# Nanobody design against a DUF2294 domain-containing protein

Target, a DUF2294 domain-containing protein from Solirubrobacterales: MSSAQPAAPDRGSPRSAIANAVVRLHAEHYGRGPTRARAHLGDDHVLVVLEDVLTVAERTLVRHGHGDKVKAARESFNDALRGEFVAAVEGIIGRRVRACLCQLHLEPEVAMELFMLEPAA

Starting nanobody, numbered sequentially like the target: QVQLVETGGGLVQAGGSLRLSCATSGFTLSDKGAGWYRQAPGKERELVASINSLGIARYADSVKGRFTISRDNAKNTISLEMNSLKPDDTAVYYCNIYGLVRRGGDNWGQGTQVTVSS

Predicted structure:
């Protein structure tokens, strides 16, 4: 609470920068990004909630009963890309991330990425 | 590859000032955050100041008002200006970078010793 300077207007805020970075990483690696992304900053965490996350091909698989395979593939990709998501959040928030938890829900399409932060100074 | 080199430490009397510098190489600093940590003998390493990629700084209560963290992206440096130094500030000071993809290695440098005599 004892920041020396008032926060700048919401342009370029850590919240917006984090949401944008996560959307860009999804688009880069999956060919499209989620259409809604919201970042929530707490004292010890960053939570990013994503909606409309699946590609057309993935939705086709879900409609035909292969949702479990879509979730498994997404989990594998998220594991492979975890370092990049963590790095993006760390650079923007200016704190170390000590754990990253990801979950995907298919119907409705909601994903969350929870970044637990190292204690503040 | 990634390198962090801390300089600027030394012996100084209480009430004095020092400026620490962290020279970085092997990555683009402008989209990274950084922190200065210190470790006194027998104590855990503690964060004293941090700065994010947007230039927003945070400080431990023990150094607030006396220390200033800053960044110079063009020179790939992170600095810590330390004023009104106290004997309790005696420690090895380390910089660290937030936003690097980590692969089993730690990005700590060797640190720089700050000794504040009473």
């Amino acid at each position: 609470m004892s920041s020396a300077q008032p926060a700048a207007p919401d342009r370029g805020s850590p919240r917006s920068a984090i949401a944008n970075a996560v959307v860009r990483l999804h688009a880069e690696h999956y060919g499209r990004g989620p259409t809604r992304a919201r970042a929530h900053l707490g004292d010890d965490h960053v939570l990013v909630v994503l909606e409309d996350v699946l590609t057309v091909a993935e939705r086709t698989l879900v409609r035909h009963g292969h949702g479990d395979k879509v979730k498994a593939a997404r989990e594998s990709f998220n594991d492979a890309l975890r370092g990049e998501f963590v790095a993006a959040v760390e650079g923007i928030i200016g704190r170390r991330v000590r754990a990253c938890l990801c979950q995907l829900h298919l119907e409705p399409e909601v994903a969350m990425e929870l970044f637990m932060l190292e204690p503040a100074a | 590859q990634v390198q962090l080199v801390e300089t600027g430490g030394g012996l100084v009397q209480a009430g004095g000032s020092l400026r620490l510098s962290c020279a970085t190489s092997g990555f683009t600093l402008s989209d990274k955050g950084a922190g200065w940590y210190r470790q006194a003998p027998g104590k855990e390493r503690e964060l004293v100041a941090s700065i994010n990629s947007l230039g927003i700084a945070r400080y431990a209560d023990s150094v607030k008002g006396r220390f200033t963290i800053s960044r110079d992206n063009a020179k790939n440096t992170i600095s810590l200006e330390m004023n009104s130094l106290k004997p309790d500030d005696t420690a090895v000071y380390y910089c660290n970078i937030y936003g690097l993809v980590r692969r089993g290695g730690d990005n700590w440098g060797q640190g720089t010793q700050v000794t504040v005599s009473s």

All structures and binding outcomes here are computed predictions, not experimental measurements.

## Mutant 1

N96A, L100I and R102W in CDR3 are together predicted to be damaging. In the starting design, N96 hydrogen-bonds to target R96, L100 grazes target A87 and E90, and R102 forms a salt bridge with E90. Alanine and tryptophan cannot reproduce those polar links, which may explain why the mutant has no reliable placement.

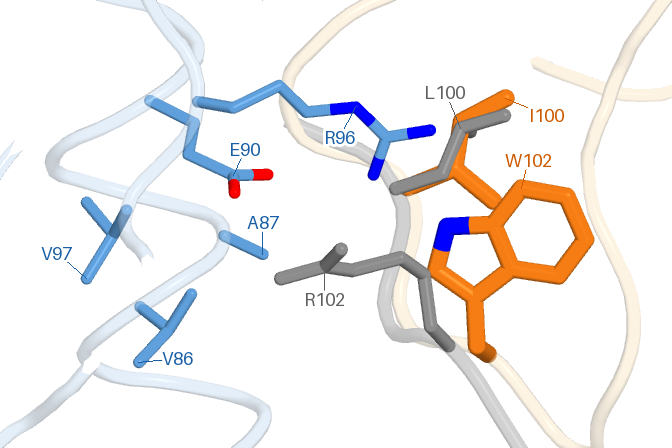
R102W and L100I near target A87, E90 and R96, with old side chains gray, new ones orange and target residues blue. Only one of the repeated predictions is pictured each time, with dashes for its possible hydrogen bonds; a bond that most other predictions lack is treated as absent in the text.

## Mutant 2

With L54P, G99N and V101L, the nanobody is expected to be a much weaker binder. Originally, L54 in CDR2 rests against target S13 and P14, G99 skims A87, E90 and G91, and V101 meets G83 and E84. Proline restricts the backbone and asparagine adds bulk, but the complex is too uncertain to assign blame.

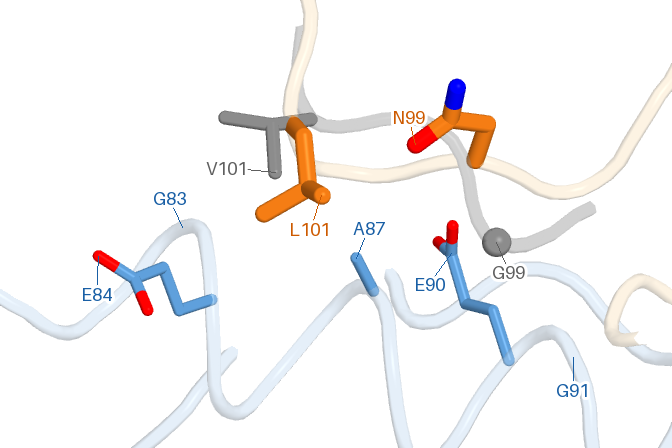
G99N and V101L laid onto the earlier pose, near target G83, E84 and E90.

## Mutant 3

S53N alone is predicted to be damaging. S53 in CDR2 hydrogen-bonds to the backbone of target G91, whereas asparagine only brushes G91 and I92. Binder L54 also leaves target S13 and P14. New contacts from binder Y37 and S50 apparently do not compensate.

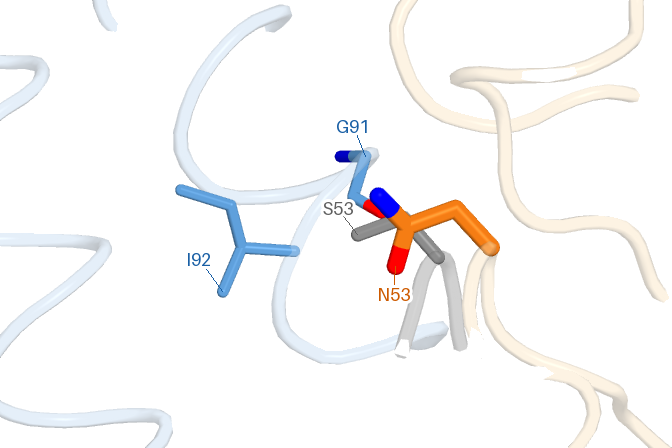
S53N beside target G91 and I92.

## Mutant 4

The combination D31L, G33W and Y59H is predicted to be severely damaging. D31 and G33 in CDR1 lightly touch target G91, as Y59 in CDR2 does target A121. No dependable complex emerges, possibly because tryptophan needs far more room than glycine.

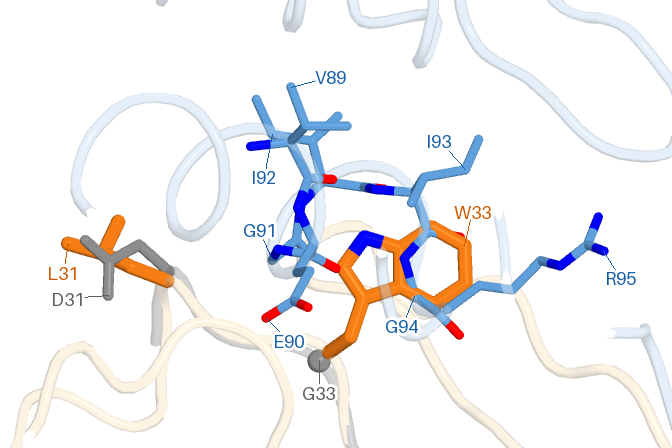
G33W and D31L laid onto the earlier pose, near target E90, G91 and G94.

## Mutant 5

S53D, L100F and R102L give what is expected to be a far weaker binder, with no settled position on the target. Leucine cannot form R102's salt bridge to target E90, and phenylalanine enlarges a marginal contact. Aspartate also brings negative charge to where S53 bonds with the backbone of target G91. Any of these could contribute.

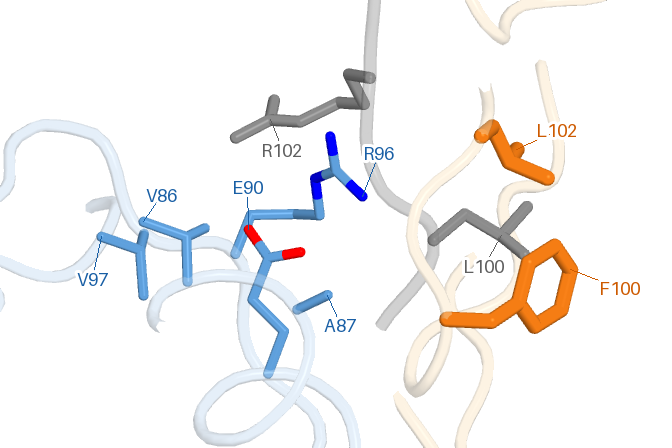
L100F and R102L near target A87, E90 and R96.

## Mutant 6

G99E by itself is predicted to be highly damaging. Binder G99 lies close to the target helix at A87, E90 and G91, and the mutant cannot be placed with confidence. Glutamate probably crowds this spot, and its charge may repel target E90.

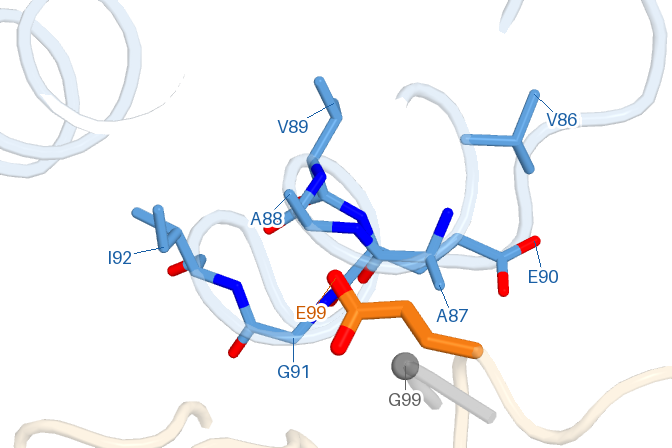
G99E laid onto the earlier pose, against target A87, E90 and G91.

## Mutant 7

G33A, N96S and V101M are together predicted to be advantageous. Where G33 only grazed target G91, the methyl group of A33 sits against target G94, a residue with no side chain to obstruct it. S96 loses the hydrogen bond to target R96, and M101 only brushes target G83. Elsewhere, binder S50 gains a hydrogen bond to the G94 backbone, and binder S53 and R58 settle against target G91 and R95.

A closer fit around G94 may explain the gain, though no mutation is isolated. All three carry forward in the current lead.

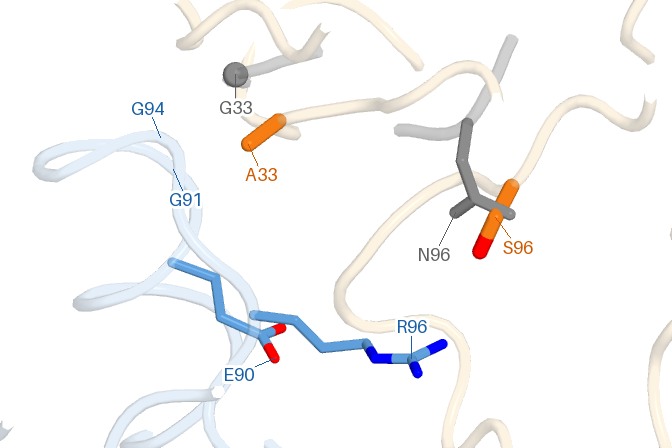
G33A and N96S near target G91, G94 and R96.

## Mutant 8

Adding A33V, S50G and R102K is expected to make a much weaker binder. In the current lead, A33 and S50 both engage target G94, while R102 lies near the like-charged target R96. The mutant's placement is unreliable. Branched valine may be too large beside G94, and glycine lacks serine's hydrogen-bonding hydroxyl.

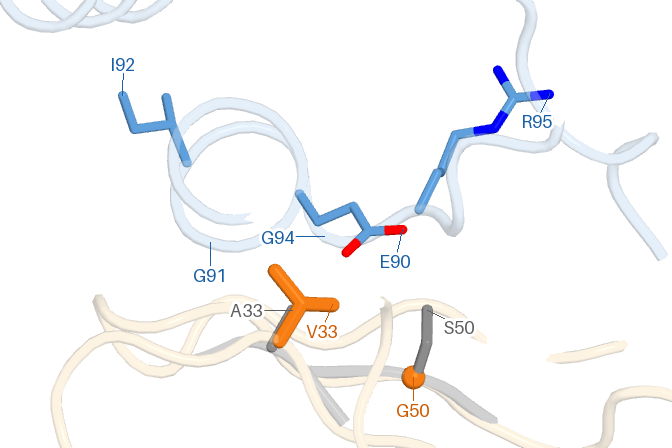
A33V and S50G laid onto the earlier pose, near target G91, G94 and R95.

## Mutant 9

On its own, Y98F is predicted to be damaging. This CDR3 ring keeps its contacts with target E90, R95 and R96 and adds G94, while binder S53 loses its close fit against target G91. These small shifts do not clearly explain the result.

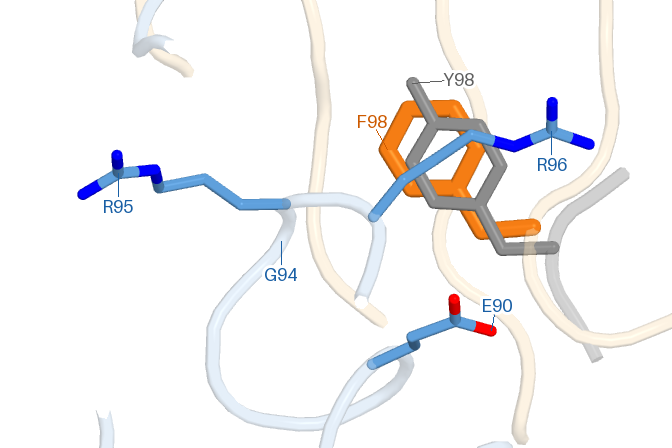
Y98F among target E90, G94, R95 and R96.

## Mutant 10

S53N, Y98L and M101V are predicted to be strongly damaging as a set. N53 keeps the hydrogen bonds to target G91, and V101 sits closer to target G83. However, L98 does not reach target E90 as tyrosine does, binder G99 loses a backbone hydrogen bond to E90, and A33 leaves target G94. Although R102 regains its salt bridge, leucine may be a poor substitute for a broad ring.

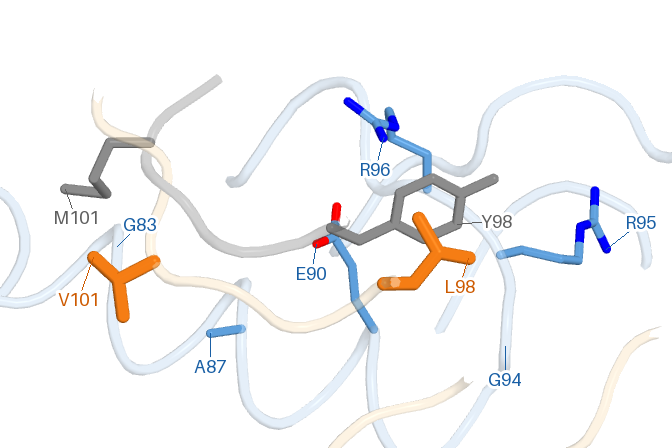
Y98L and M101V near target G83, E90, R95 and R96.

## Mutant 11

A much weaker binder is expected from A33V, S53D and Y98A. Alanine removes the ring that spans target E90, R95 and R96, while valine adds bulk at target G94 and aspartate adds charge at G91. No credible complex remains to distinguish these effects.

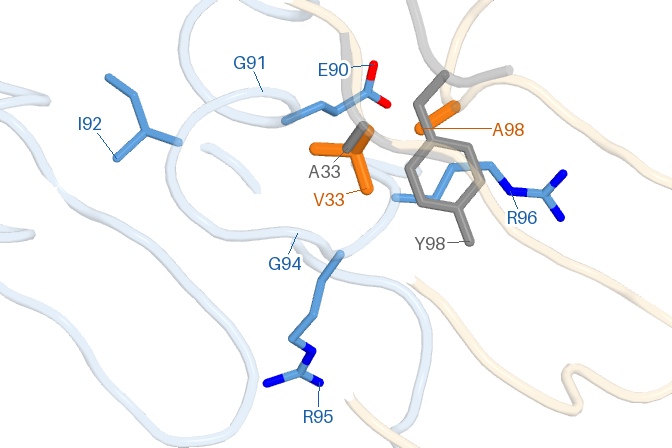
Y98A and A33V laid onto the earlier pose, near target E90, G94 and R96.

## Mutant 12

S53Q, Y98F and M101L are predicted to be tolerated, performing about as well as the current lead, which stays unchanged. Q53 retains the backbone-to-backbone hydrogen bond with target G91 and reaches I92. F98 preserves the ring's contacts and adds target G94, and L101 leans on target G83 and E84. The extra contacts bring no net predicted benefit.

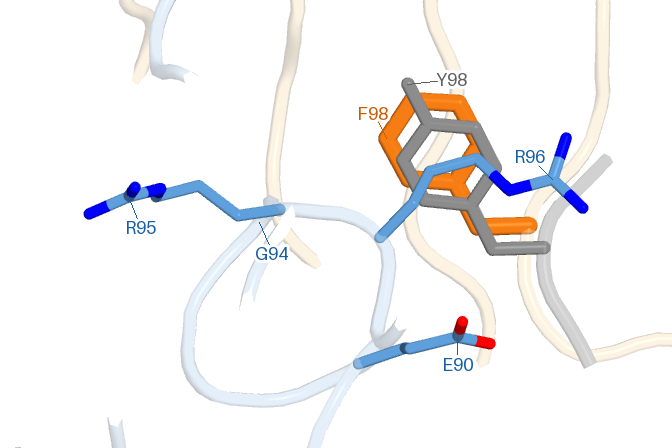
Y98F beside target E90, G94, R95 and R96.

## Mutant 13

The single mutation S50H is predicted to be very damaging. S50 in CDR2 hydrogen-bonds to the backbone of target G94, and with histidine the binding position becomes uncertain. An imidazole ring is probably too bulky to take the place of the small hydroxyl.

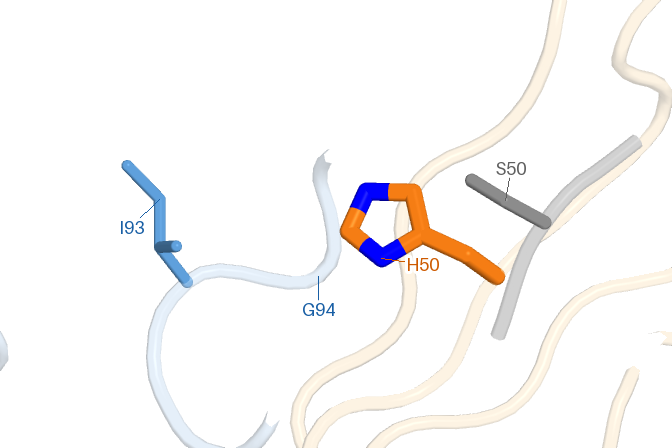
S50H next to target I93 and G94.

## Mutant 14

S53N, now made in the current lead, is predicted to be advantageous and is carried forward. Like serine, asparagine lies against target G91 and keeps the backbone-to-backbone hydrogen bond, although serine's additional bond disappears. The contacts do not explain the gain. The contrast with mutant 3, where N53 hardly engages G91, suggests that the effect depends on the surrounding residues.

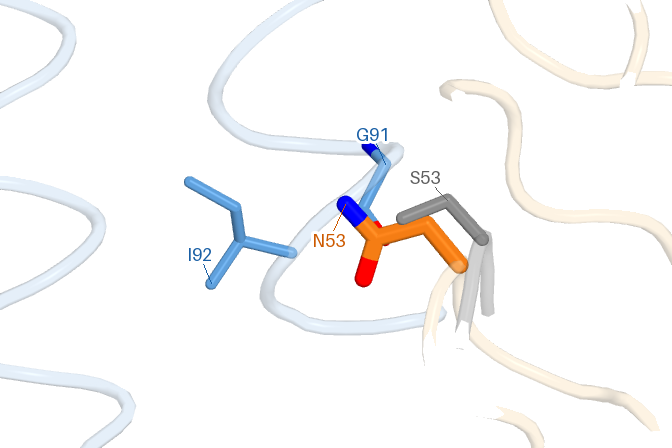
S53N with target G91 and I92.

## Mutant 15

With Y98S, R102D and D106L, the design is expected to be a far weaker binder and has no trustworthy placement. In the current lead, R102 makes no lasting target contact and D106 only skims target R96. Y98 covers target E90, G94, R95 and R96, so losing its ring is the likeliest cause.

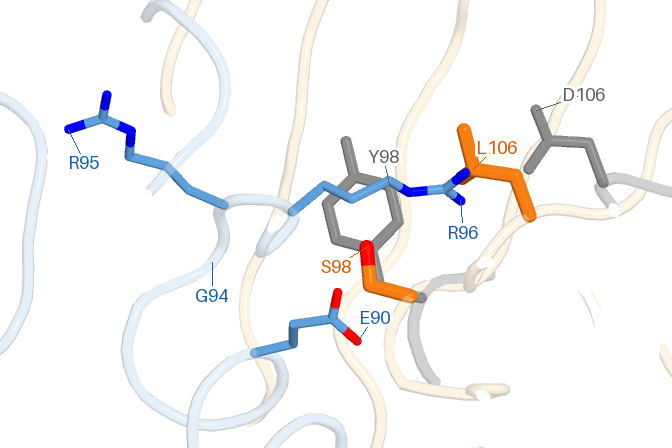
Y98S and D106L laid onto the earlier pose, near target E90, R95 and R96.

## Mutant 16

Y59D, S96N and Y98F together yield what is expected to be a stronger binder, which becomes the current lead. Like the tyrosine before it, D59 only brushes target A121. The restored N96 hydrogen-bonds to target R96, as S96 does in the preceding lead, and F98 covers the same residues as Y98. Binder S50 loses its bond to target G94, and R58 its close fit against R95. The contacts leave the gain unexplained, and mutant 9 cautions against crediting Y98F alone.

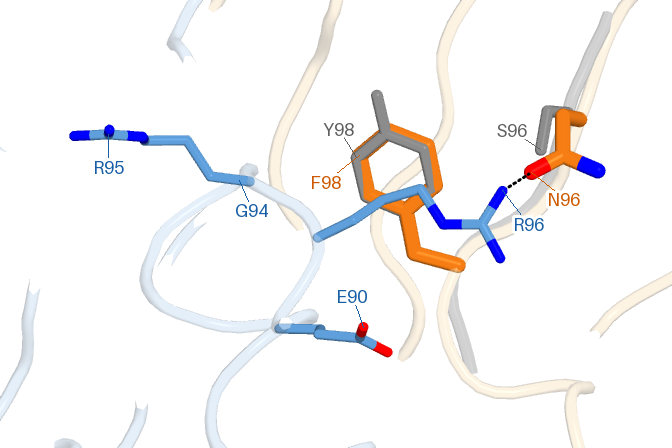
Y98F and S96N near target E90, G94, R95 and R96.

## Mutant 17

L54Y, F98I and G105A are predicted to be severely damaging, leaving the complex poorly defined. Neither L54 nor G105 touches the target consistently in the current lead. Suspicion therefore falls on branched isoleucine, which may not match the flat ring's reach across target E90, G94, R95 and R96.

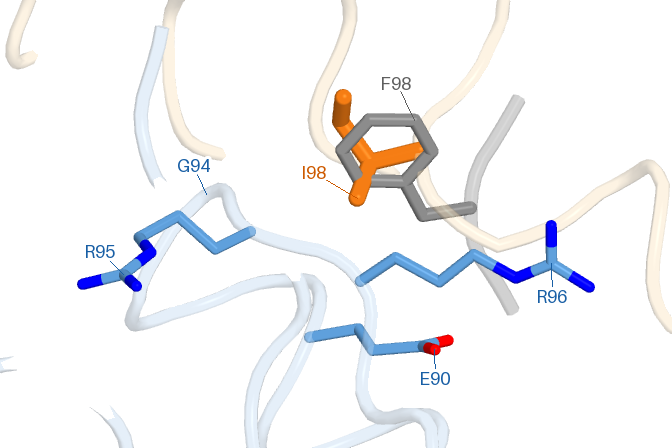
F98I among target E90, G94, R95 and R96.

## Mutant 18

K32G, S50R and G105T are expected to produce a much weaker binder. Binder position 32 still grazes target G91, and position 105 stays clear of the target. Whereas S50 lightly touches target G94 and A121, R50 bonds to the I93 backbone and lies against R95, and the nanobody shifts. Despite the new contacts, a long, positive side chain beside another arginine may be unfavorable.

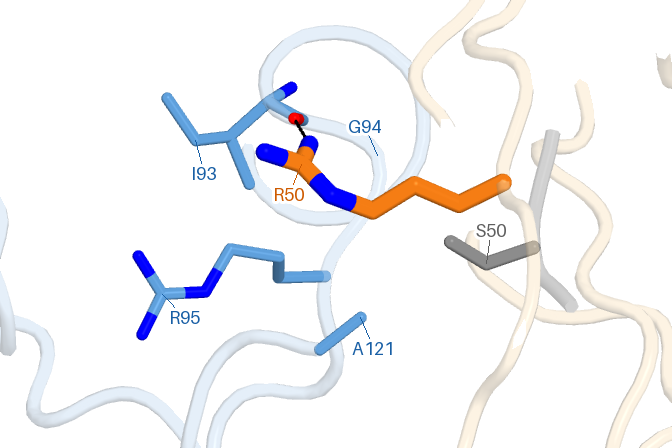
S50R near target I93, G94, R95 and A121.

## What the target wants from a binder

The best design is mutant 16, which carries G33A, S53N, Y59D, Y98F and V101M relative to the start. It is expected to be a much stronger binder than the starting nanobody, and its interface is modelled with confidence.

Final sequence: QVQLVETGGGLVQAGGSLRLSCATSGFTLSDKAAGWYRQAPGKERELVASINNLGIARDADSVKGRFTISRDNAKNTISLEMNSLKPDDTAVYYCNIFGLMRRGGDNWGQGTQVTVSS

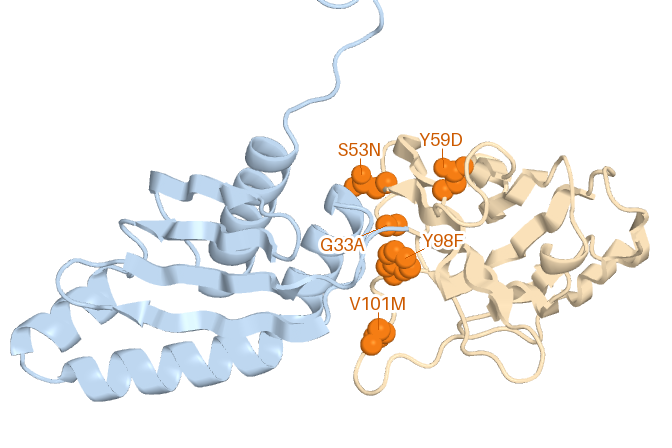
The final complex, with the target pale blue, the binder pale orange and side chains that differ from the start as orange spheres.

The predictions favor a close fit to the target's helix at E90 to I92 and the following loop, G94 to R96. On the binder, they favor an aromatic ring at position 98 to span E90 and that loop, and glycine at 99, whose backbone bonds to E90. Small residues suit positions 33 and 50, with alanine and serine facing target G94. Neutral polar residues complete the site: binder N52 bonds to the backbone of target I92, N53 to that of G91, and N96 to R96. Framework L47 adds a nonpolar contact with target A121.

The clearest things to avoid are glutamate at binder position 99 and histidine at 50, each predicted to be very damaging alone. Non-aromatic residues at 98, anything larger than alanine at 33, aspartate at 53 and replacements for R102 also fare poorly, though they appear only alongside other mutations. The predicted value of S53N and Y98F depends on the rest of the sequence, so such mutations are best judged in the design that will carry them.